Q: The target is a C_GCAxxG_C_C family protein from Eubacteriales.

Target sequence: MGYEEIARANHRGGNNCSVSLYKTFATKLGMSEEEAARIAPPPRSEGGKCGGYLAGRKIVETLKPEAAEEFEKRFHEINGDDKCASLIMKRRLQGKNCNDLVGETAEIIESLLKSDVR

Starting minibinder: NKKEEEERELLRELRNLLEIFEEILEKMKKRGGDIEELEKIFKKKINMFILVVIQVVKFQKDHPSDELDDEVEKAEKAAEKIEDEIEEEKKKRQ

Computed backbone of the complex, before any changes:
């Protein structure tokens, strides 16, 4: 089961977007799922920013800081914004929901961790 | 003032949609619920939700509001639960 599917399952299990991503990458972060849930950035912190964005950025910054700028670029290319309501609007206009955001963000993280980013 | 009234109007619309989504979800969980009819109602209401969220995004460009963000997320989560119920019912019919 890939990181996208794990993240989608964590979100369907009742976790918010941030916790869902942190639990998904907990082993790589060197922590338990319980610790991941405590450490995951609160949604809408930093001026209303999406929890999926905040978690994704922080996970990449922690695991592969040289890829953080590329994460910003890819997230904004797909989503156009990092604010919660704006992302909900854009996903719904595409027939998608926040579970899809969580899965797509996990795919970005996984791709960046595997790639040779300079 | 006008901006506070506009915010209250948007909050009222979001709370009404949340109530509708919660009613749909409750009815979907009852035995004998008509999932096909409830799905039709949901599809109309999700379109109304999208229109309200567009207005929220426009309003928030100049007037950030934690309360609006909170209500949008609550309604979104309720809509996601409805979508999960619909998907679960489709699996039962396979």

A: All structures and effects on binding here are computed by a model, not measured.

Q: What does Ile46→Leu do in the binder's second helix?

A: The variant is about as likely to bind as the start, by the model, and is not kept. Both side chains rest against the target's Arg92, so this contact seems to tolerate either shape.

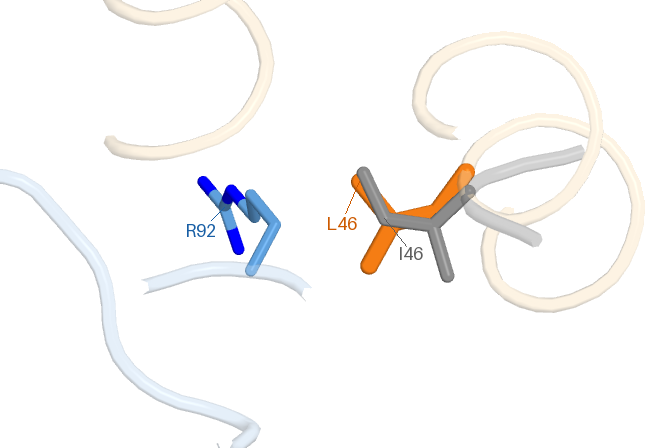
Ile46→Leu beside Arg92, with the old side chain gray, the new one orange and target residues blue. Here and below, any dashes link polar atoms that lie close in one sampled model; only those that persist from model to model count as bonds in the text.

Q: What about Asp69→Ala, Glu73→Arg and Glu83→Arg in the third helix?

A: Binding becomes far less likely, by the model, and no reliable placement emerges. Originally, Asp69 touches the target's Arg44, while Glu73 and Glu83 form salt bridges with its Arg44 and Arg92. Facing arginines with arginines probably causes repulsion, though the mutations cannot be judged separately.

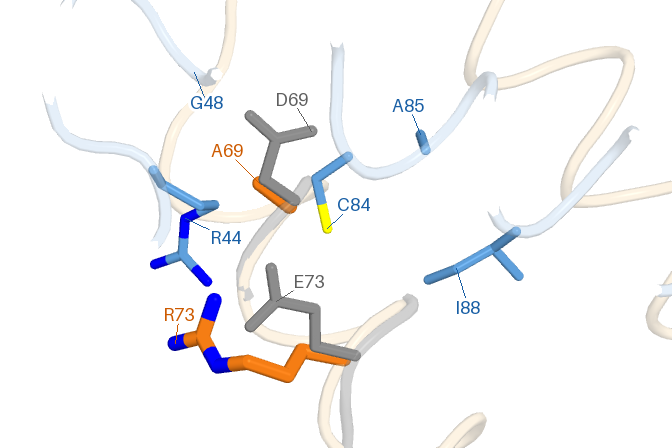
Glu73→Arg and Asp69→Ala, overlaid on the earlier pose, near target Arg44 and Cys84.

Q: And Ala79→Gly with Glu80→Val?

A: This variant is more likely to bind, by the model, and becomes the running best. Position 79 only grazes the target's Arg92 either way. Val80 still packs against the target's Asn97 but gives up glutamate's hydrogen bond to the Cys98 backbone. That bond appears dispensable, but the contacts don't explain the gain.

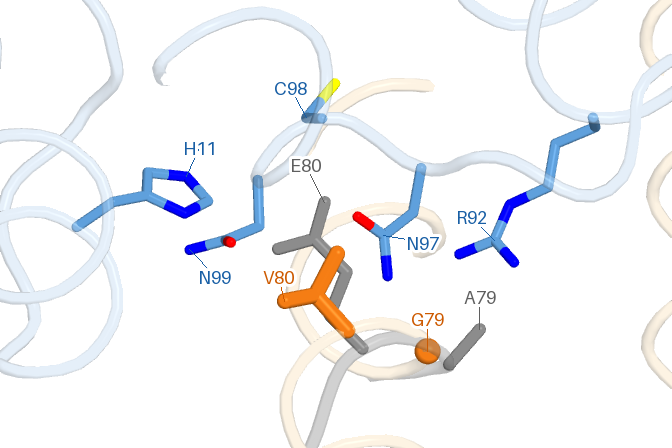
Glu80→Val and Ala79→Gly near target Arg92, Asn97 and Cys98.

Q: How do Leu17→Phe and Asp69→Thr fare?

A: They leave the design less likely to bind than the running best, by the model. Position 17, in the first helix, makes no lasting target contact. Thr69 touches the target's Cys84 as well as Arg44, but the binder's Phe49 loses the target's Ile88, which may outweigh that addition.

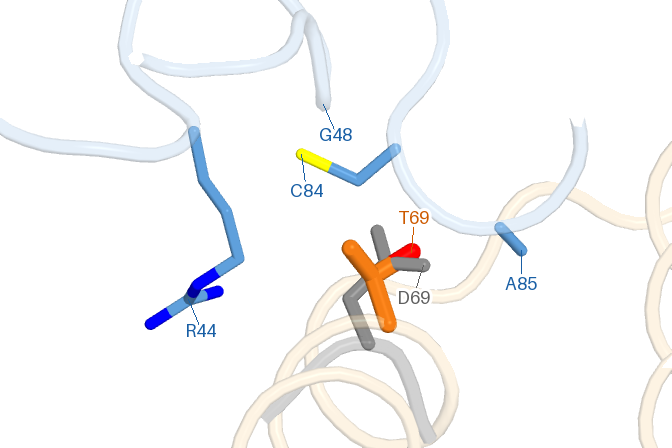
Asp69→Thr near target Arg44 and Cys84.

Q: What follows from Phe49→Tyr with Glu83→Gln?

A: By the model, binding is less likely, so both are dropped. Tyr49 still lies against the target's Ile88. Neutral Gln83, however, loses the salt bridge to the target's Arg92 and the hydrogen bond to its Asn97, which is the more evident suspect.

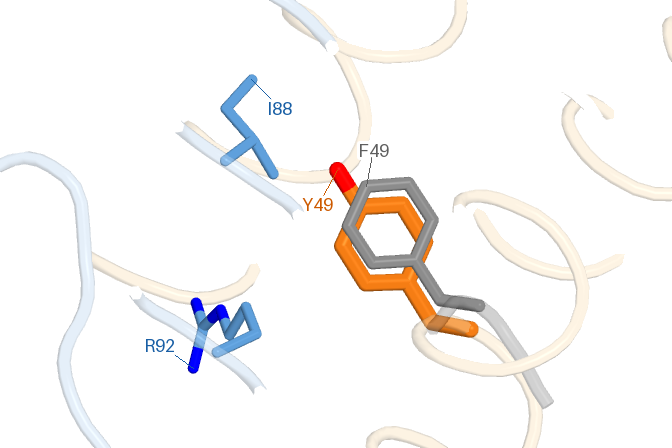
Phe49→Tyr near target Ile88 and Arg92.

Q: And Ile54→Leu alone?

A: The model rates it less likely to bind than the running best. Both residues pack from the second helix onto the target's Met89, so the contacts don't account for the drop.

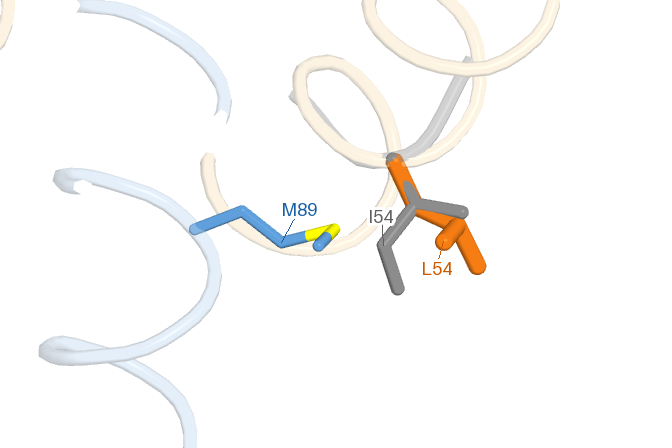
Ile54→Leu beside target Met89.

Q: What happens with Phe42→Tyr, Lys77→Met and Glu83→Asp?

A: Together they make binding more likely, by the model, and all enter the running best. Tyr42 now brushes the target's Arg92. Lys77 scarcely reaches the target's Asn16, whereas Met77 packs against its His11. Asp83, though shorter than glutamate, keeps both bonds to the target's Arg92 and Asn97. The added packing may help, but no mutation is isolated.

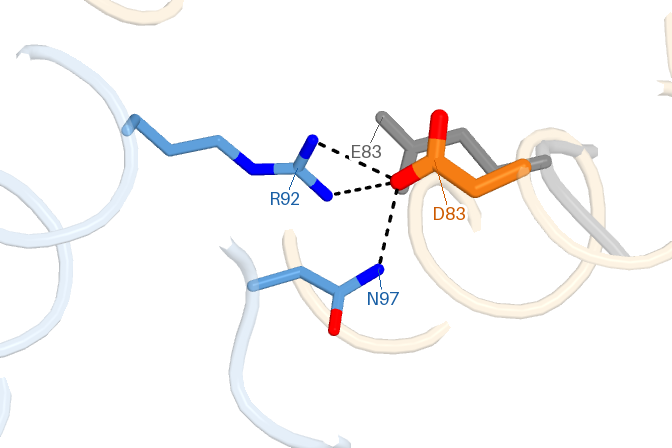
Glu83→Asp beside target Arg92 and Asn97.

Q: What does Glu73→Asn do?

A: The design is far less likely to bind, by the model. The shorter, neutral side chain trades the salt bridge with the target's Arg44 for contact with its Asn16. The binder shifts, and its Ile50 slides from the target's Arg92 and Leu93 to Ile88 and Met89. Position 73 seems to help set the whole pose.

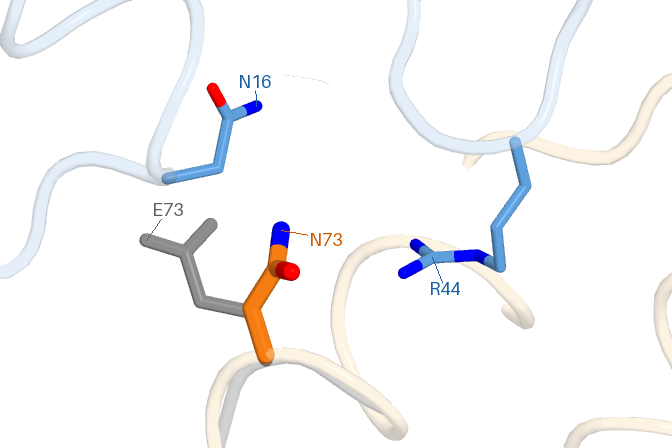
Glu73→Asn near target Asn16 and Arg44, with the old binder overlaid on the new pose.

Q: And Ile54→Val with Glu73→Asp?

A: Binding is far less likely than for the running best, by the model. Val54 still meets the target's Met89 and Asp73 keeps the salt bridge to its Arg44, although the binder's Asp70 stops packing there. Both side chains are shortened, so a looser fit is plausible, and the salt bridge alone seems insufficient.

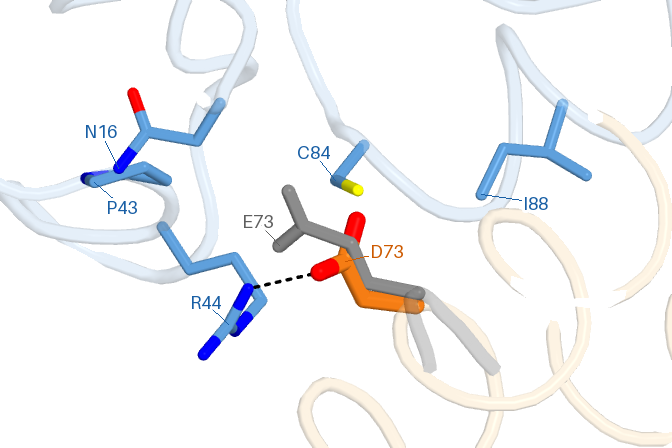
Glu73→Asp near target Asn16, Arg44 and Cys84.

Q: How does Glu76→Tyr turn out?

A: It is far less likely to bind, by the model, which cannot place it with confidence. From the third helix, Glu76 packs on the target's Ile88 and Cys98, pairs with its Arg92 and hydrogen-bonds to the Cys98 backbone. A bulky, neutral ring probably cannot fill those roles.

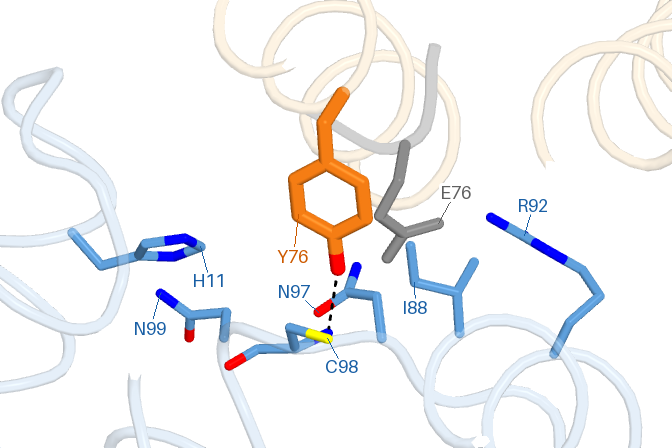
Glu76→Tyr near target Ile88, Arg92 and Cys98.

Q: What about Ile46→Val with Glu73→Asp?

A: By the model, this pair makes binding far less likely. Val46 stays on the target's Arg92, and Asp73 keeps the Arg44 salt bridge while adding a hydrogen bond to the target's Asn16. Yet the binder shifts much as with Asn73, and its Phe49 leaves the target's Ile88. A short residue at 73 is the common thread, though Val46 may contribute.

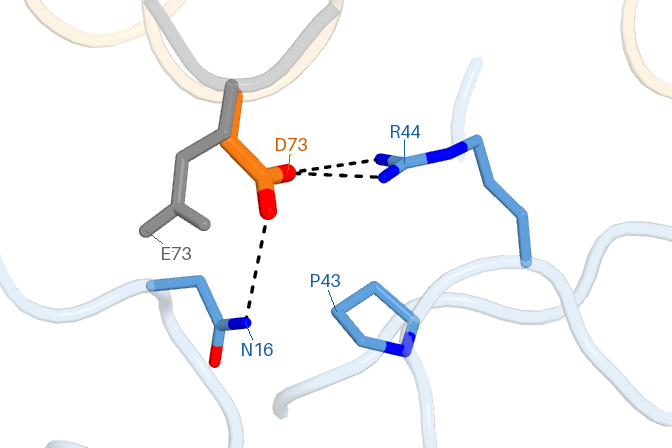
Glu73→Asp near target Asn16 and Arg44, with the old binder overlaid on the new pose.

Q: And Glu76→Asn with Asp84→Phe?

A: The variant is less likely to bind, by the model. Asn76 retains only the target's Ile88, losing Arg92 and Cys98. The binder's Phe84 spreads from the target's Arg12 onto His11 and Asn99, and its Glu87 pairs with Arg12, but Glu73 loses its salt bridge. The new contacts apparently fail to repay the lost ones.

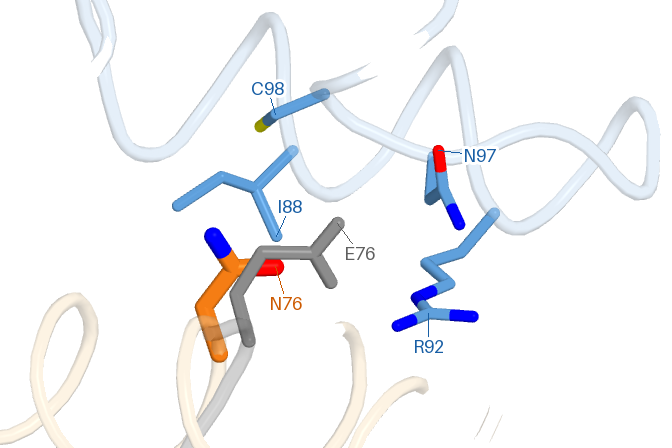
Glu76→Asn near target Ile88, Arg92 and Cys98.

Q: What comes of Val72→Ile and Asp83→Ser?

A: The model finds binding far less likely. Ser83 forfeits the bonds to the target's Arg92 and Asn97. The binder shifts, with Ile72 touching the target's Arg44 instead of Ala85 and Ile88. Either the lost charge or the added bulk could be responsible.

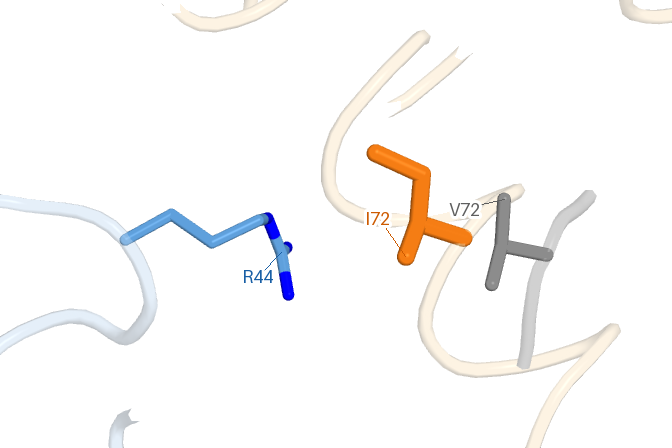
Val72→Ile near target Arg44, with the old binder overlaid on the new pose.

Q: And Glu73→Tyr?

A: This variant is more likely to bind, by the model, and takes over as the running best. The salt bridge gives way to packing on the target's Arg44 and Cys84, while the binder's Asp70 stops packing on Arg44. Aromatic rings sit well against arginine. Given the results with Asn and Asp, reach and packing seem to matter more here than negative charge.

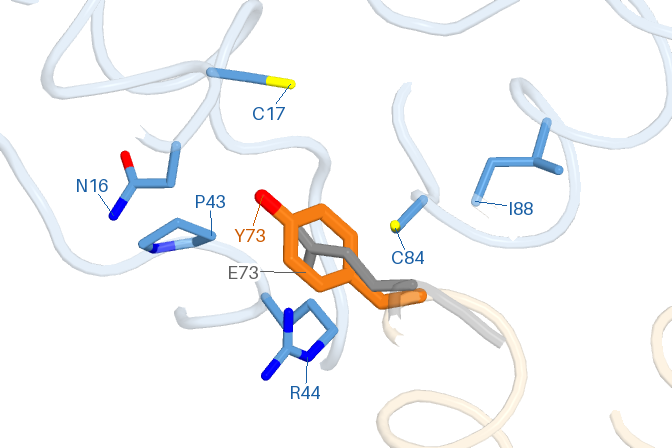
Glu73→Tyr near target Arg44 and Cys84.

Q: What do Asp69→Thr, Asp84→Ser and Glu88→Lys do?

A: By the model, the likelihood of binding hardly changes, and the running best stands. Thr69 turns glancing contacts into packing on the target's Arg44 and Cys84, while Ser84 loses the salt bridge to its Arg12. The binder's position 88 has no steady target contact. The effects may cancel, or each may be small.

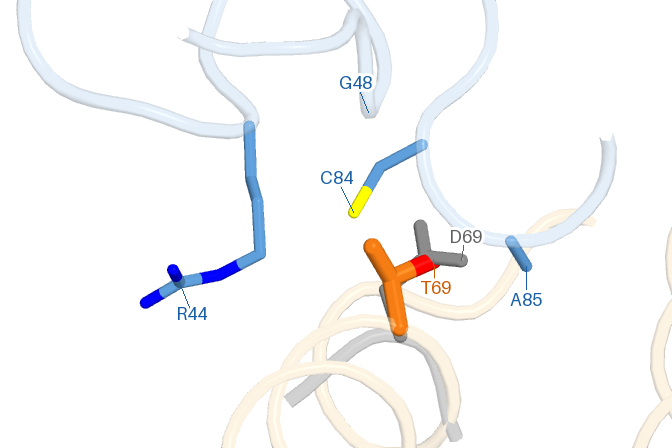
Asp69→Thr near target Arg44, Gly48, Cys84 and Ala85.

Q: How about Ile54→Gln?

A: It is about as likely to bind, by the model, and is not adopted. Gln54 still packs on the target's Met89, and the binder's Tyr42 gains a hydrogen bond to the target's Arg92. Since polar glutamine is tolerated while leucine did worse, hydrophobicity alone cannot explain this position.

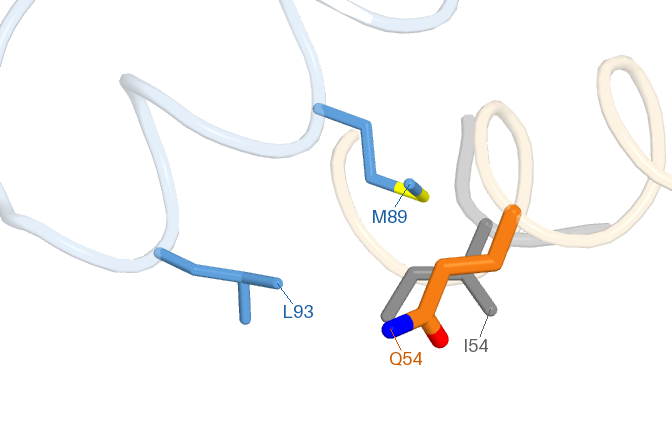
Ile54→Gln near target Met89 and Leu93.

Q: And Glu37→Arg with Asp69→Thr?

A: The model sees little difference in the likelihood of binding, so neither is kept. Position 37, in the second helix, makes no lasting target contact. Thr69 again packs on the target's Arg44 and Cys84, but the binder's Met77 loses the target's His11.

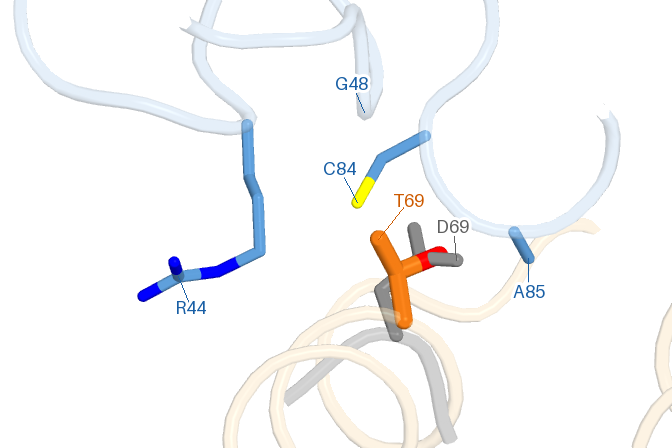
Asp69→Thr beside target Arg44 and Cys84.

Q: Which design is best overall?

A: The one carrying Phe42→Tyr, Glu73→Tyr, Lys77→Met, Ala79→Gly, Glu80→Val and Glu83→Asp. By the model, it is far more likely to bind than the start, and its interface is confidently predicted.

Final sequence: NKKEEEERELLRELRNLLEIFEEILEKMKKRGGDIEELEKIYKKKINMFILVVIQVVKFQKDHPSDELDDEVYKAEMAGVKIDDEIEEEKKKRQ

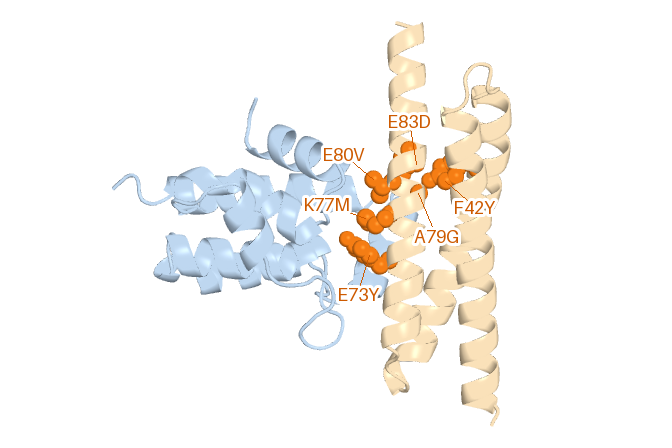
The final complex, with the target pale blue, the binder pale orange and the changed side chains as orange spheres.

Q: What does this target want from a binder?

A: The predictions favor a nonpolar face on the binder's second helix, where Ile46, Phe49, Ile50, Val53, Ile54 and Val57 cover the target's helix from Ala85 to Leu93. Leucine is tolerated at 46 and glutamine at 54.

On the third helix, they favor glutamate at 76 for the target's Arg92 and Cys98 backbone, an acidic residue at 83 for its Arg92 and Asn97, and tyrosine at 73 against its Arg44 and Cys84. The binder's Asp70 and Asp84 pair with the target's Arg44 and Arg12. Nonpolar Met77 and Val80 meet the target's His11, though both arrived alongside other mutations.

The predictions disfavor short side chains at binder position 73, leucine at 54, replacing Glu76, removing the negative charge at 83, and setting arginines opposite the target's own.